# Shaping a helical minibinder against PrgE

A tyrosine projecting from a helix marked one end of the binding site on the target, the Enterococcaceae protein listed as type III secretion system protein PrgE. From there, the site ran across several strands and their neighboring loops.

Target sequence: MKYTRPLQREEIKNEFSIGSHPATIKKVKNMFSKNTGAPMFRMLVTGENEEEATHYLVFGNSYTESNVNFLLASIEDNGVDIPDIDFGFNPETLNFLKGKAVYIEIKETEYNGSKQNSIDKFLNLKEFEESDTSTEDSSVYDGWED

Starting binder, 70 residues: NELSEDERMDYFELLALARGMARLGLSDAEEAREEFAKMGFSEEGTERAADFYRDFLRRHYPEQYEEFEQ

The predicted pose of the binder on its target:
């Protein structure tokens, strides 16, 4: 093996902060579980400040329908009419998801001692507005009084 | 800690499954193992996935974790 001097460390992708974010499904790729052979979509989800998060959508289990429907509700609440197609592990679903705006909730998780912020769930608009209650509309008065 | 590519893939799959299971209120250790086995995990894979799920509940869903420990 020939020595190659490292010139710089690999850049760390921007993480989402914990909490609610608008985001976009930038990429969707077909893959299969090495554990079960189950079909999956690997999704790259990006934020307004170039944040990135990876999210898997696993098909063929008791939780698939619920997971897909919450994702679709988030897309719908971003102004998209949901088409009457067979949502599943197929090219039409994959192509539909690419480029769609969503609302996401981010939590810290840990695996094998490695901590990272990851997508906990996809939010509808009501959930997003409730969880993204910055104090922008809170009472902010100047402090002068009699 | 840097995860290998295989570990990252394993992590994201288990995380997606655990979140779905927790959302539906699964809080019985034998039921969790049965669910992973139904999905097609090997005997060793089922135990590893169930261990991940237990730790996931401990960190994020403590009320379910208390039931899970029964």

However plausible they seem, all structures and binding effects here were computed, not measured. Each mutant was made from, and compared with, the best design up to that point, called the working design. Substitutions always refer to the binder.

## The first helix and the target's strands

The first mutant combined R8Y and L17N in the binder's first helix, where R8 had only grazed target T54 and L17 had rested against target V58. It was a far poorer predicted binder and was dropped. The new tyrosine brushed target Q116, and the asparagine hydrogen-bonded to target N61. That bond may have been poor compensation for uncovering a hydrophobic valine, although R8Y could have shared the blame.

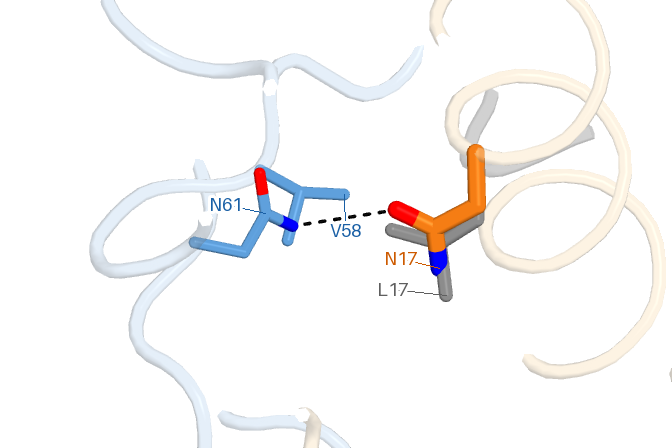
L17N beside target V58 and N61, with the old side chain in gray, the new one in orange and target residues in blue. Throughout, dashed lines are the polar contacts of just the one model drawn; the text goes by what most predictions agree on, which may be fewer bonds.

Next came R8H, A16F and R59A. Binder R8 had skimmed target T54, A16 had sat against target Y56, and R59, in the third helix, had formed a salt bridge with target E110. The calculation strongly disfavored the combination. The histidine settled against target T54, the alanine made no lasting contact, and the phenylalanine reached target L57, V58, Y63 and N67. Binder L17 meanwhile lost target V58, suggesting that the large ring won its contacts by displacing a neighbor.

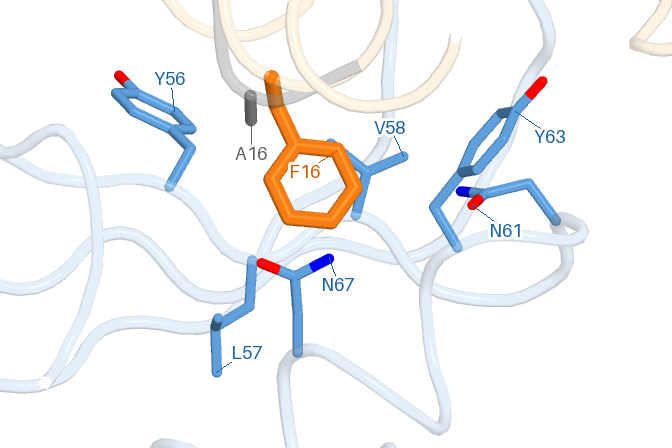
A16F among target Y56, L57, V58, N61, Y63 and N67.

E7R, F12W and R19M spanned the first helix. Binder E7 had hydrogen-bonded to target N112, and F12 had covered target T54 and Y56. Binder R19 had formed hydrogen bonds to target S118 and the I119 backbone, plus a salt bridge to target D120. This mutant was predicted to bind much more weakly, and it could not be placed reliably on the target. Methionine cannot reproduce arginine's polar network, which offered one possible cause.

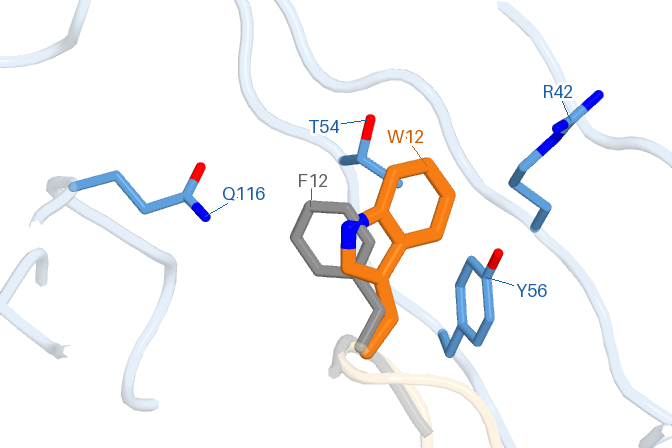
F12W laid onto the earlier design's pose, near target R42, T54, Y56 and Q116.

## The binder's N-terminus and the target's helix

N1H altered the binder's first residue, which had made a backbone hydrogen bond with target S114. Predicted binding was essentially unchanged, and the substitution was not kept. Histidine preserved the bond and also lay against target G113 and S114. Extra contact at a chain end, where residues are often mobile, was apparently worth little.

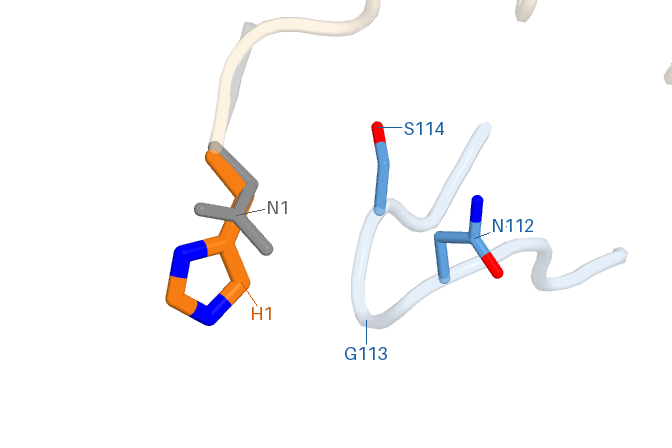
N1H beside target N112, G113 and S114.

Another mutant carried M9N, G20H and L24I. Binder M9 had leaned on target M31 and K34, G20 had faintly contacted target Y63 and N67, and L24 had lain against that same tyrosine. The set was computed to be highly unfavorable, with no trustworthy bound arrangement. Histidine might have been too large for the space beside the target helix, but its effect could not be separated from the others.

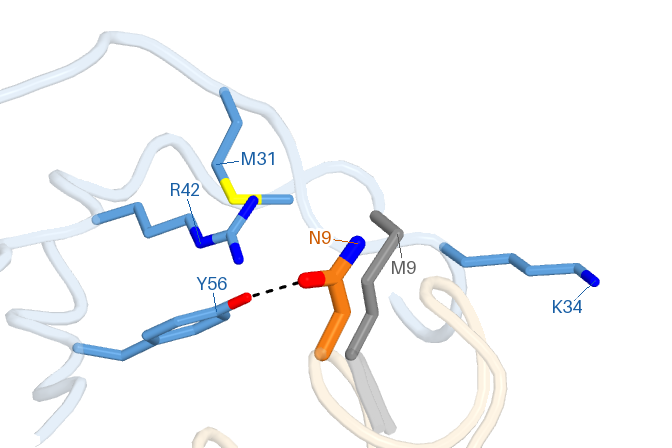
M9N with target M31, K34, R42 and Y56.

R23Q, M39F and F41H were tried together. Binder R23 had hydrogen-bonded to target N67 and touched target F70. In the binder's second helix, M39 had met target N61 and Y63, while F41, in the following loop, had covered target N35 and T36. A much poorer predicted binder resulted. Its position on the target was uncertain, so no particular contact could explain the loss.

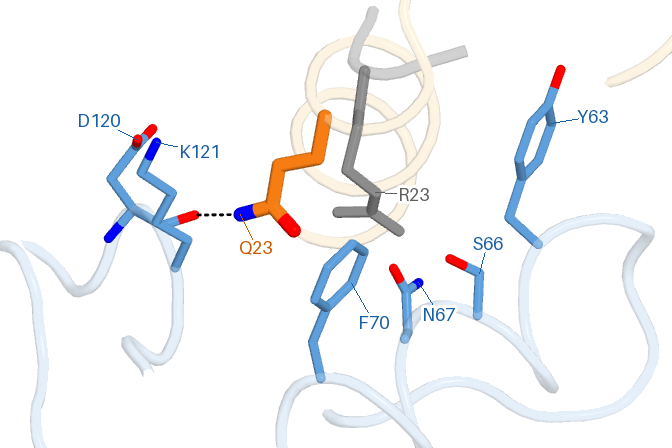
R23Q near target Y63, S66, N67, F70, D120 and K121.

With N1L and E7A, nonpolar residues replaced ones that had hydrogen-bonded to target S114 (through the backbone) and N112, respectively. The pair was disfavored by the calculation, leaving the starting sequence as the working design. Both bonds disappeared, and the leucine and alanine only brushed target S114 and Y111. This polar edge probably offered them little burial in return.

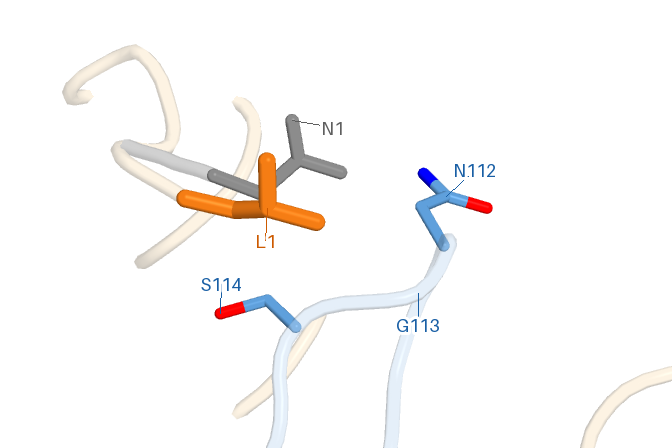
N1L beside target N112, G113 and S114.

L24R, on its own, replaced the binder leucine that lay against target Y63. The mutant was predicted to bind more tightly and became the working design. Arginine kept the tyrosine contact and added a hydrogen bond to the backbone of target S62. Its hydrocarbon stem likely did the leucine's job while its polar tip reached farther. Other contacts shifted too: binder Y11 and R19 gained hydrogen bonds to target S118 and H55, respectively, and R19 lost its salt bridge to target D120.

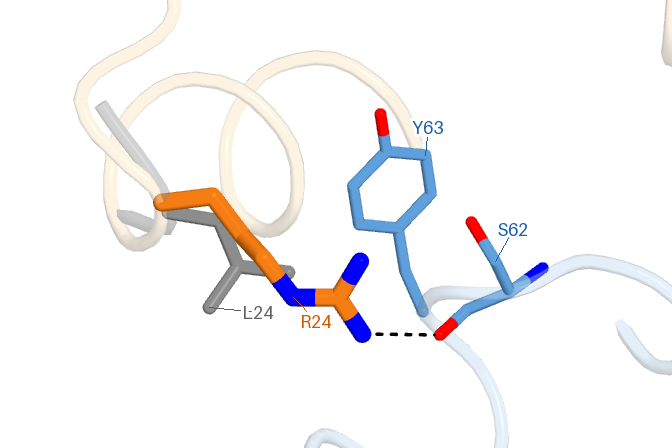
L24R with target S62 and Y63.

## The central strands and the loop at target K34

R8E reversed the charge of a binder residue that had only lightly touched target T54 and Q116. It was computed to be unfavorable and was set aside. The glutamate found no steady partner, and binder L3, E7 and Y11 lost contacts with target S114, N112 and T109, although contacts formed elsewhere. Adding a negative charge to an already acidic stretch of binder may have changed how the helix sat.

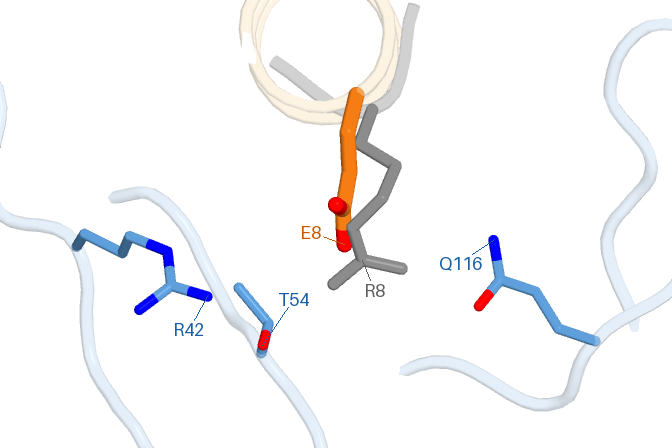
R8E near target R42, T54 and Q116.

M9E, F12M and G20S followed. Binder M9 had contacted target M31 and K34, F12 had rested on target T54 and Y56, and G20 had scarcely reached target Y63 and N67. This was a better predicted binder, so all three substitutions joined L24R in the working design.

The glutamate lay along target M31 and Y56 and formed a salt bridge with target K34, while the methionine retained target Y56. The serine touched target Y63 and hydrogen-bonded to target N67, and binder R19 regained its bridge to target D120. A complementary charge and a small hydroxyl group both plausibly helped, but no mutant isolated either.

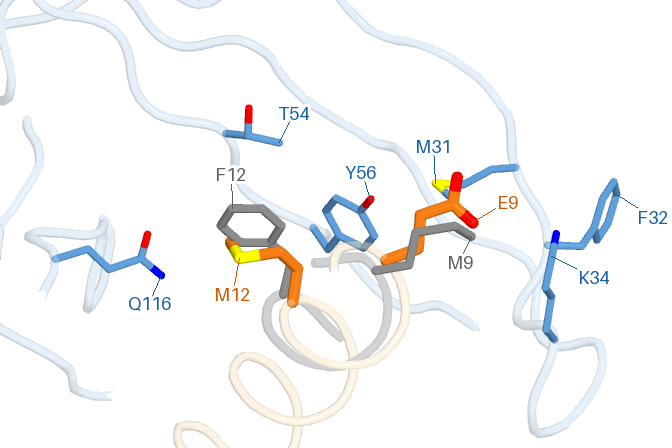
M9E and F12M with target M31, F32, K34, T54, Y56 and Q116.

E13M was then paired with the reversion R24L. Binder E13 had hydrogen-bonded to target S33 and N35 while lying against target M40, and R24 had engaged target S62 and Y63. Predicted binding was far weaker. The methionine contacted target T36, M40 and V58 without replacing the hydrogen bonds, and the leucine kept only target Y63. Binder E9 also lost its salt bridge to target K34. Undoing L24R presumably cost something, and removing the polar anchor at position 13 probably added to it.

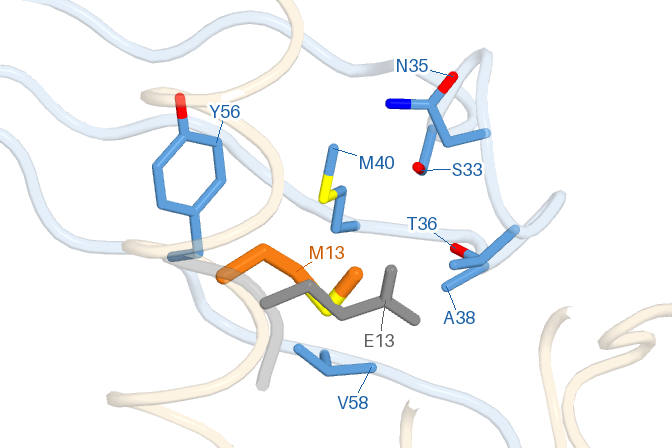
E13M among target S33, N35, T36, M40 and V58.

## The rim at target E110 and the patch around target V58 and Y63

R59N shortened and neutralized the binder side chain that had paired with target E110. The calculation showed no clear preference, and arginine stayed. Asparagine hardly reached the target glutamate, which suggested that the salt bridge contributed little, as is common for charge pairs exposed to water.

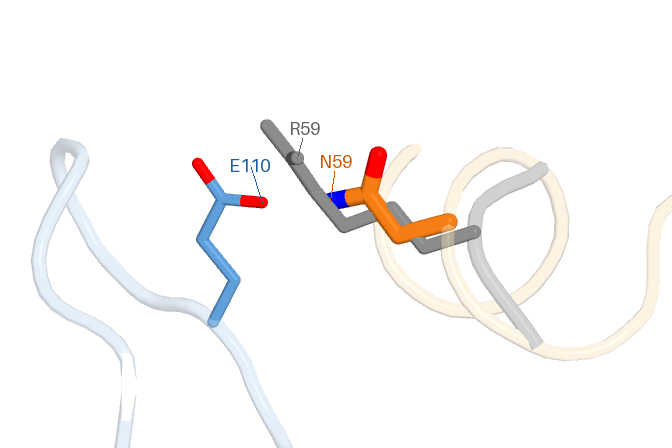
R59N beside target E110.

E13Y, L17S and M21W changed successive turns of the first helix. Binder E13 had engaged target S33, N35 and M40, while binder L17 and M21 had rested on target V58 and Y63, respectively. The mutant was heavily disfavored by the calculation, and no dependable model of the complex emerged. Lost hydrogen bonds, reduced hydrophobic cover and crowding by large rings were all possible causes.

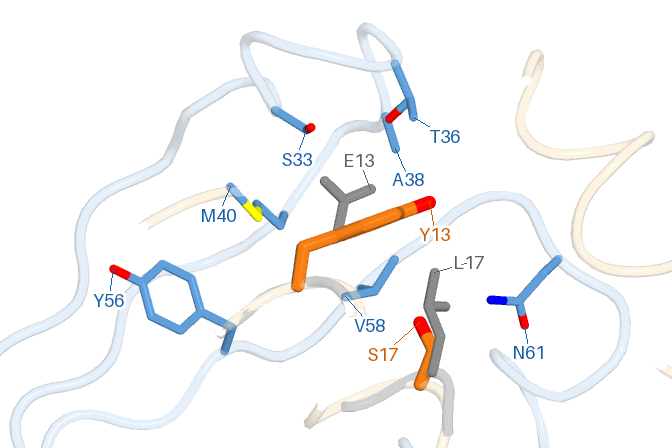
E13Y and L17S near target S33, T36, M40, Y56, V58 and N61.

R59E put an acid in place of the binder arginine that bridged to target E110. The mutant was predicted to bind about as well as the working design and was not adopted. The new glutamate had no persistent target contact. It could presumably turn toward solvent, another sign that charge mattered little here.

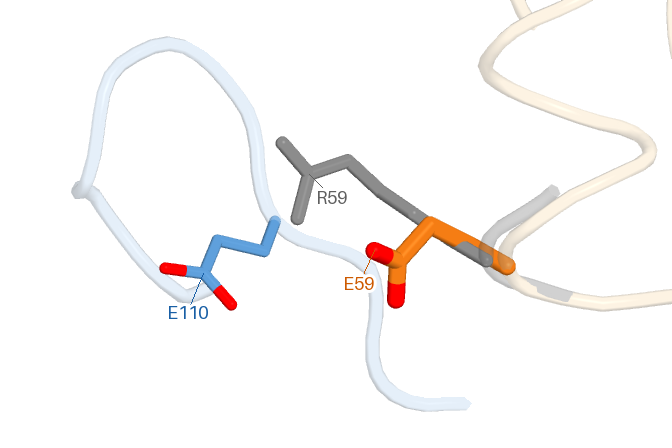
R59E beside target E110.

L3M and R59Q were combined, at binder positions that had touched target Y111 and formed the salt bridge to target E110. The calculation favored the pair, and both entered the working design. Methionine kept the tyrosine contact, while glutamine lay against target E110 and hydrogen-bonded to its backbone. Glutamine is longer than asparagine and, unlike glutamate, has a side chain that donates hydrogen bonds, which could explain the difference. L3M could also have supplied the gain.

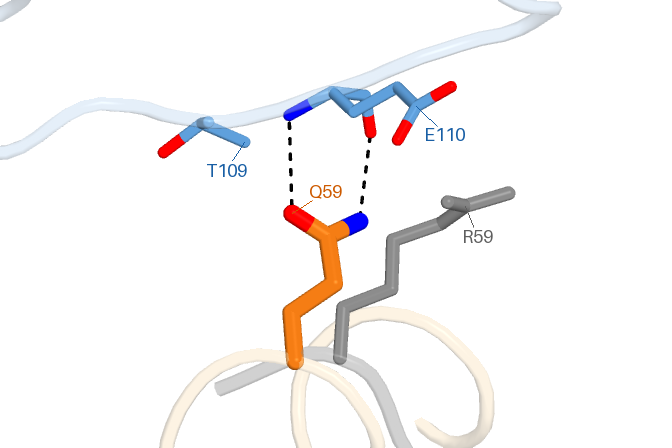
R59Q with target T109 and E110.

M21R, E35R and M39F all surrounded target Y63, which the binder's methionines had flanked and its glutamate had hydrogen-bonded. Together they gave a far poorer predicted binder and were discarded. The binding geometry was too uncertain to interpret, though removing a hydrogen-bond acceptor and clustering arginines near binder R24 could have disturbed the tyrosine's cradle.

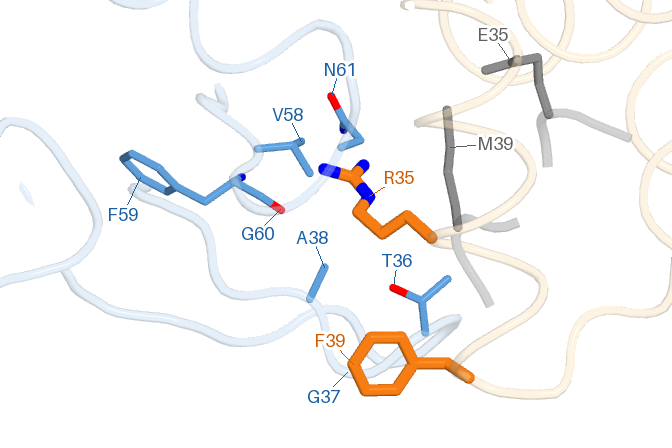
M39F and E35R laid onto the earlier design's pose, near target T36, A38, V58, F59 and N61.

## The interface as a whole

The best design carried L3M, M9E, F12M, G20S, L24R and R59Q, and it was a far better predicted binder than the start, with a confidently modelled interface.

Final sequence: NEMSEDEREDYMELLALARSMARRGLSDAEEAREEFAKMGFSEEGTERAADFYRDFLRQHYPEQYEEFEQ

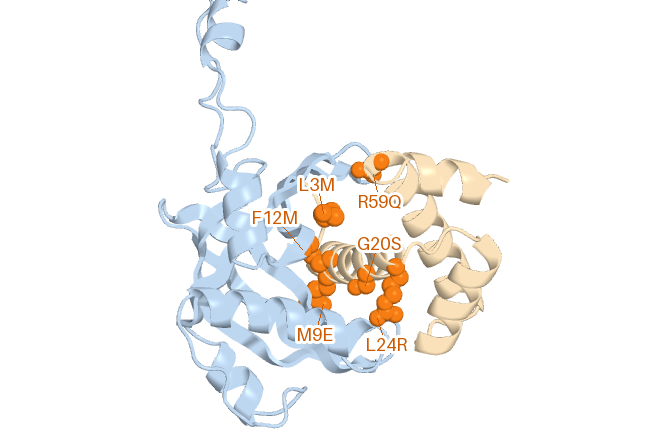
The whole final complex, with the target in pale blue, the binder in pale orange and side chains that differ from the start as orange spheres.

The predictions favored a first helix that matched the target's mix of polar and hydrophobic patches. Acidic binder residues D6, E9, D10 and E13 served the target's S33, K34 and N35. Hydrophobic binder M12 and L17 covered target Y56 and V58, while binder R19 reached target S118, I119 and D120. Around target Y63, the preferred binder offered a small polar S20, flexible M21 and M39, the acceptor E35 and a long R24 that also reached the target backbone. Only L24R was shown to improve predicted binding by itself, so the other preferences were inferred from contacts and grouped substitutions.

At the rim, binder M3, Y11 and F52 gave target Y111 nonpolar company, and position 59 tolerated either charge, with glutamine favored alongside M3. The calculations argued against an acid at binder position 8. They also disfavored combinations that put large rings at binder positions 13, 16, 20, 21 or 39, made position 17 polar, or replaced E13, R19 or E35 with side chains of a different chemistry.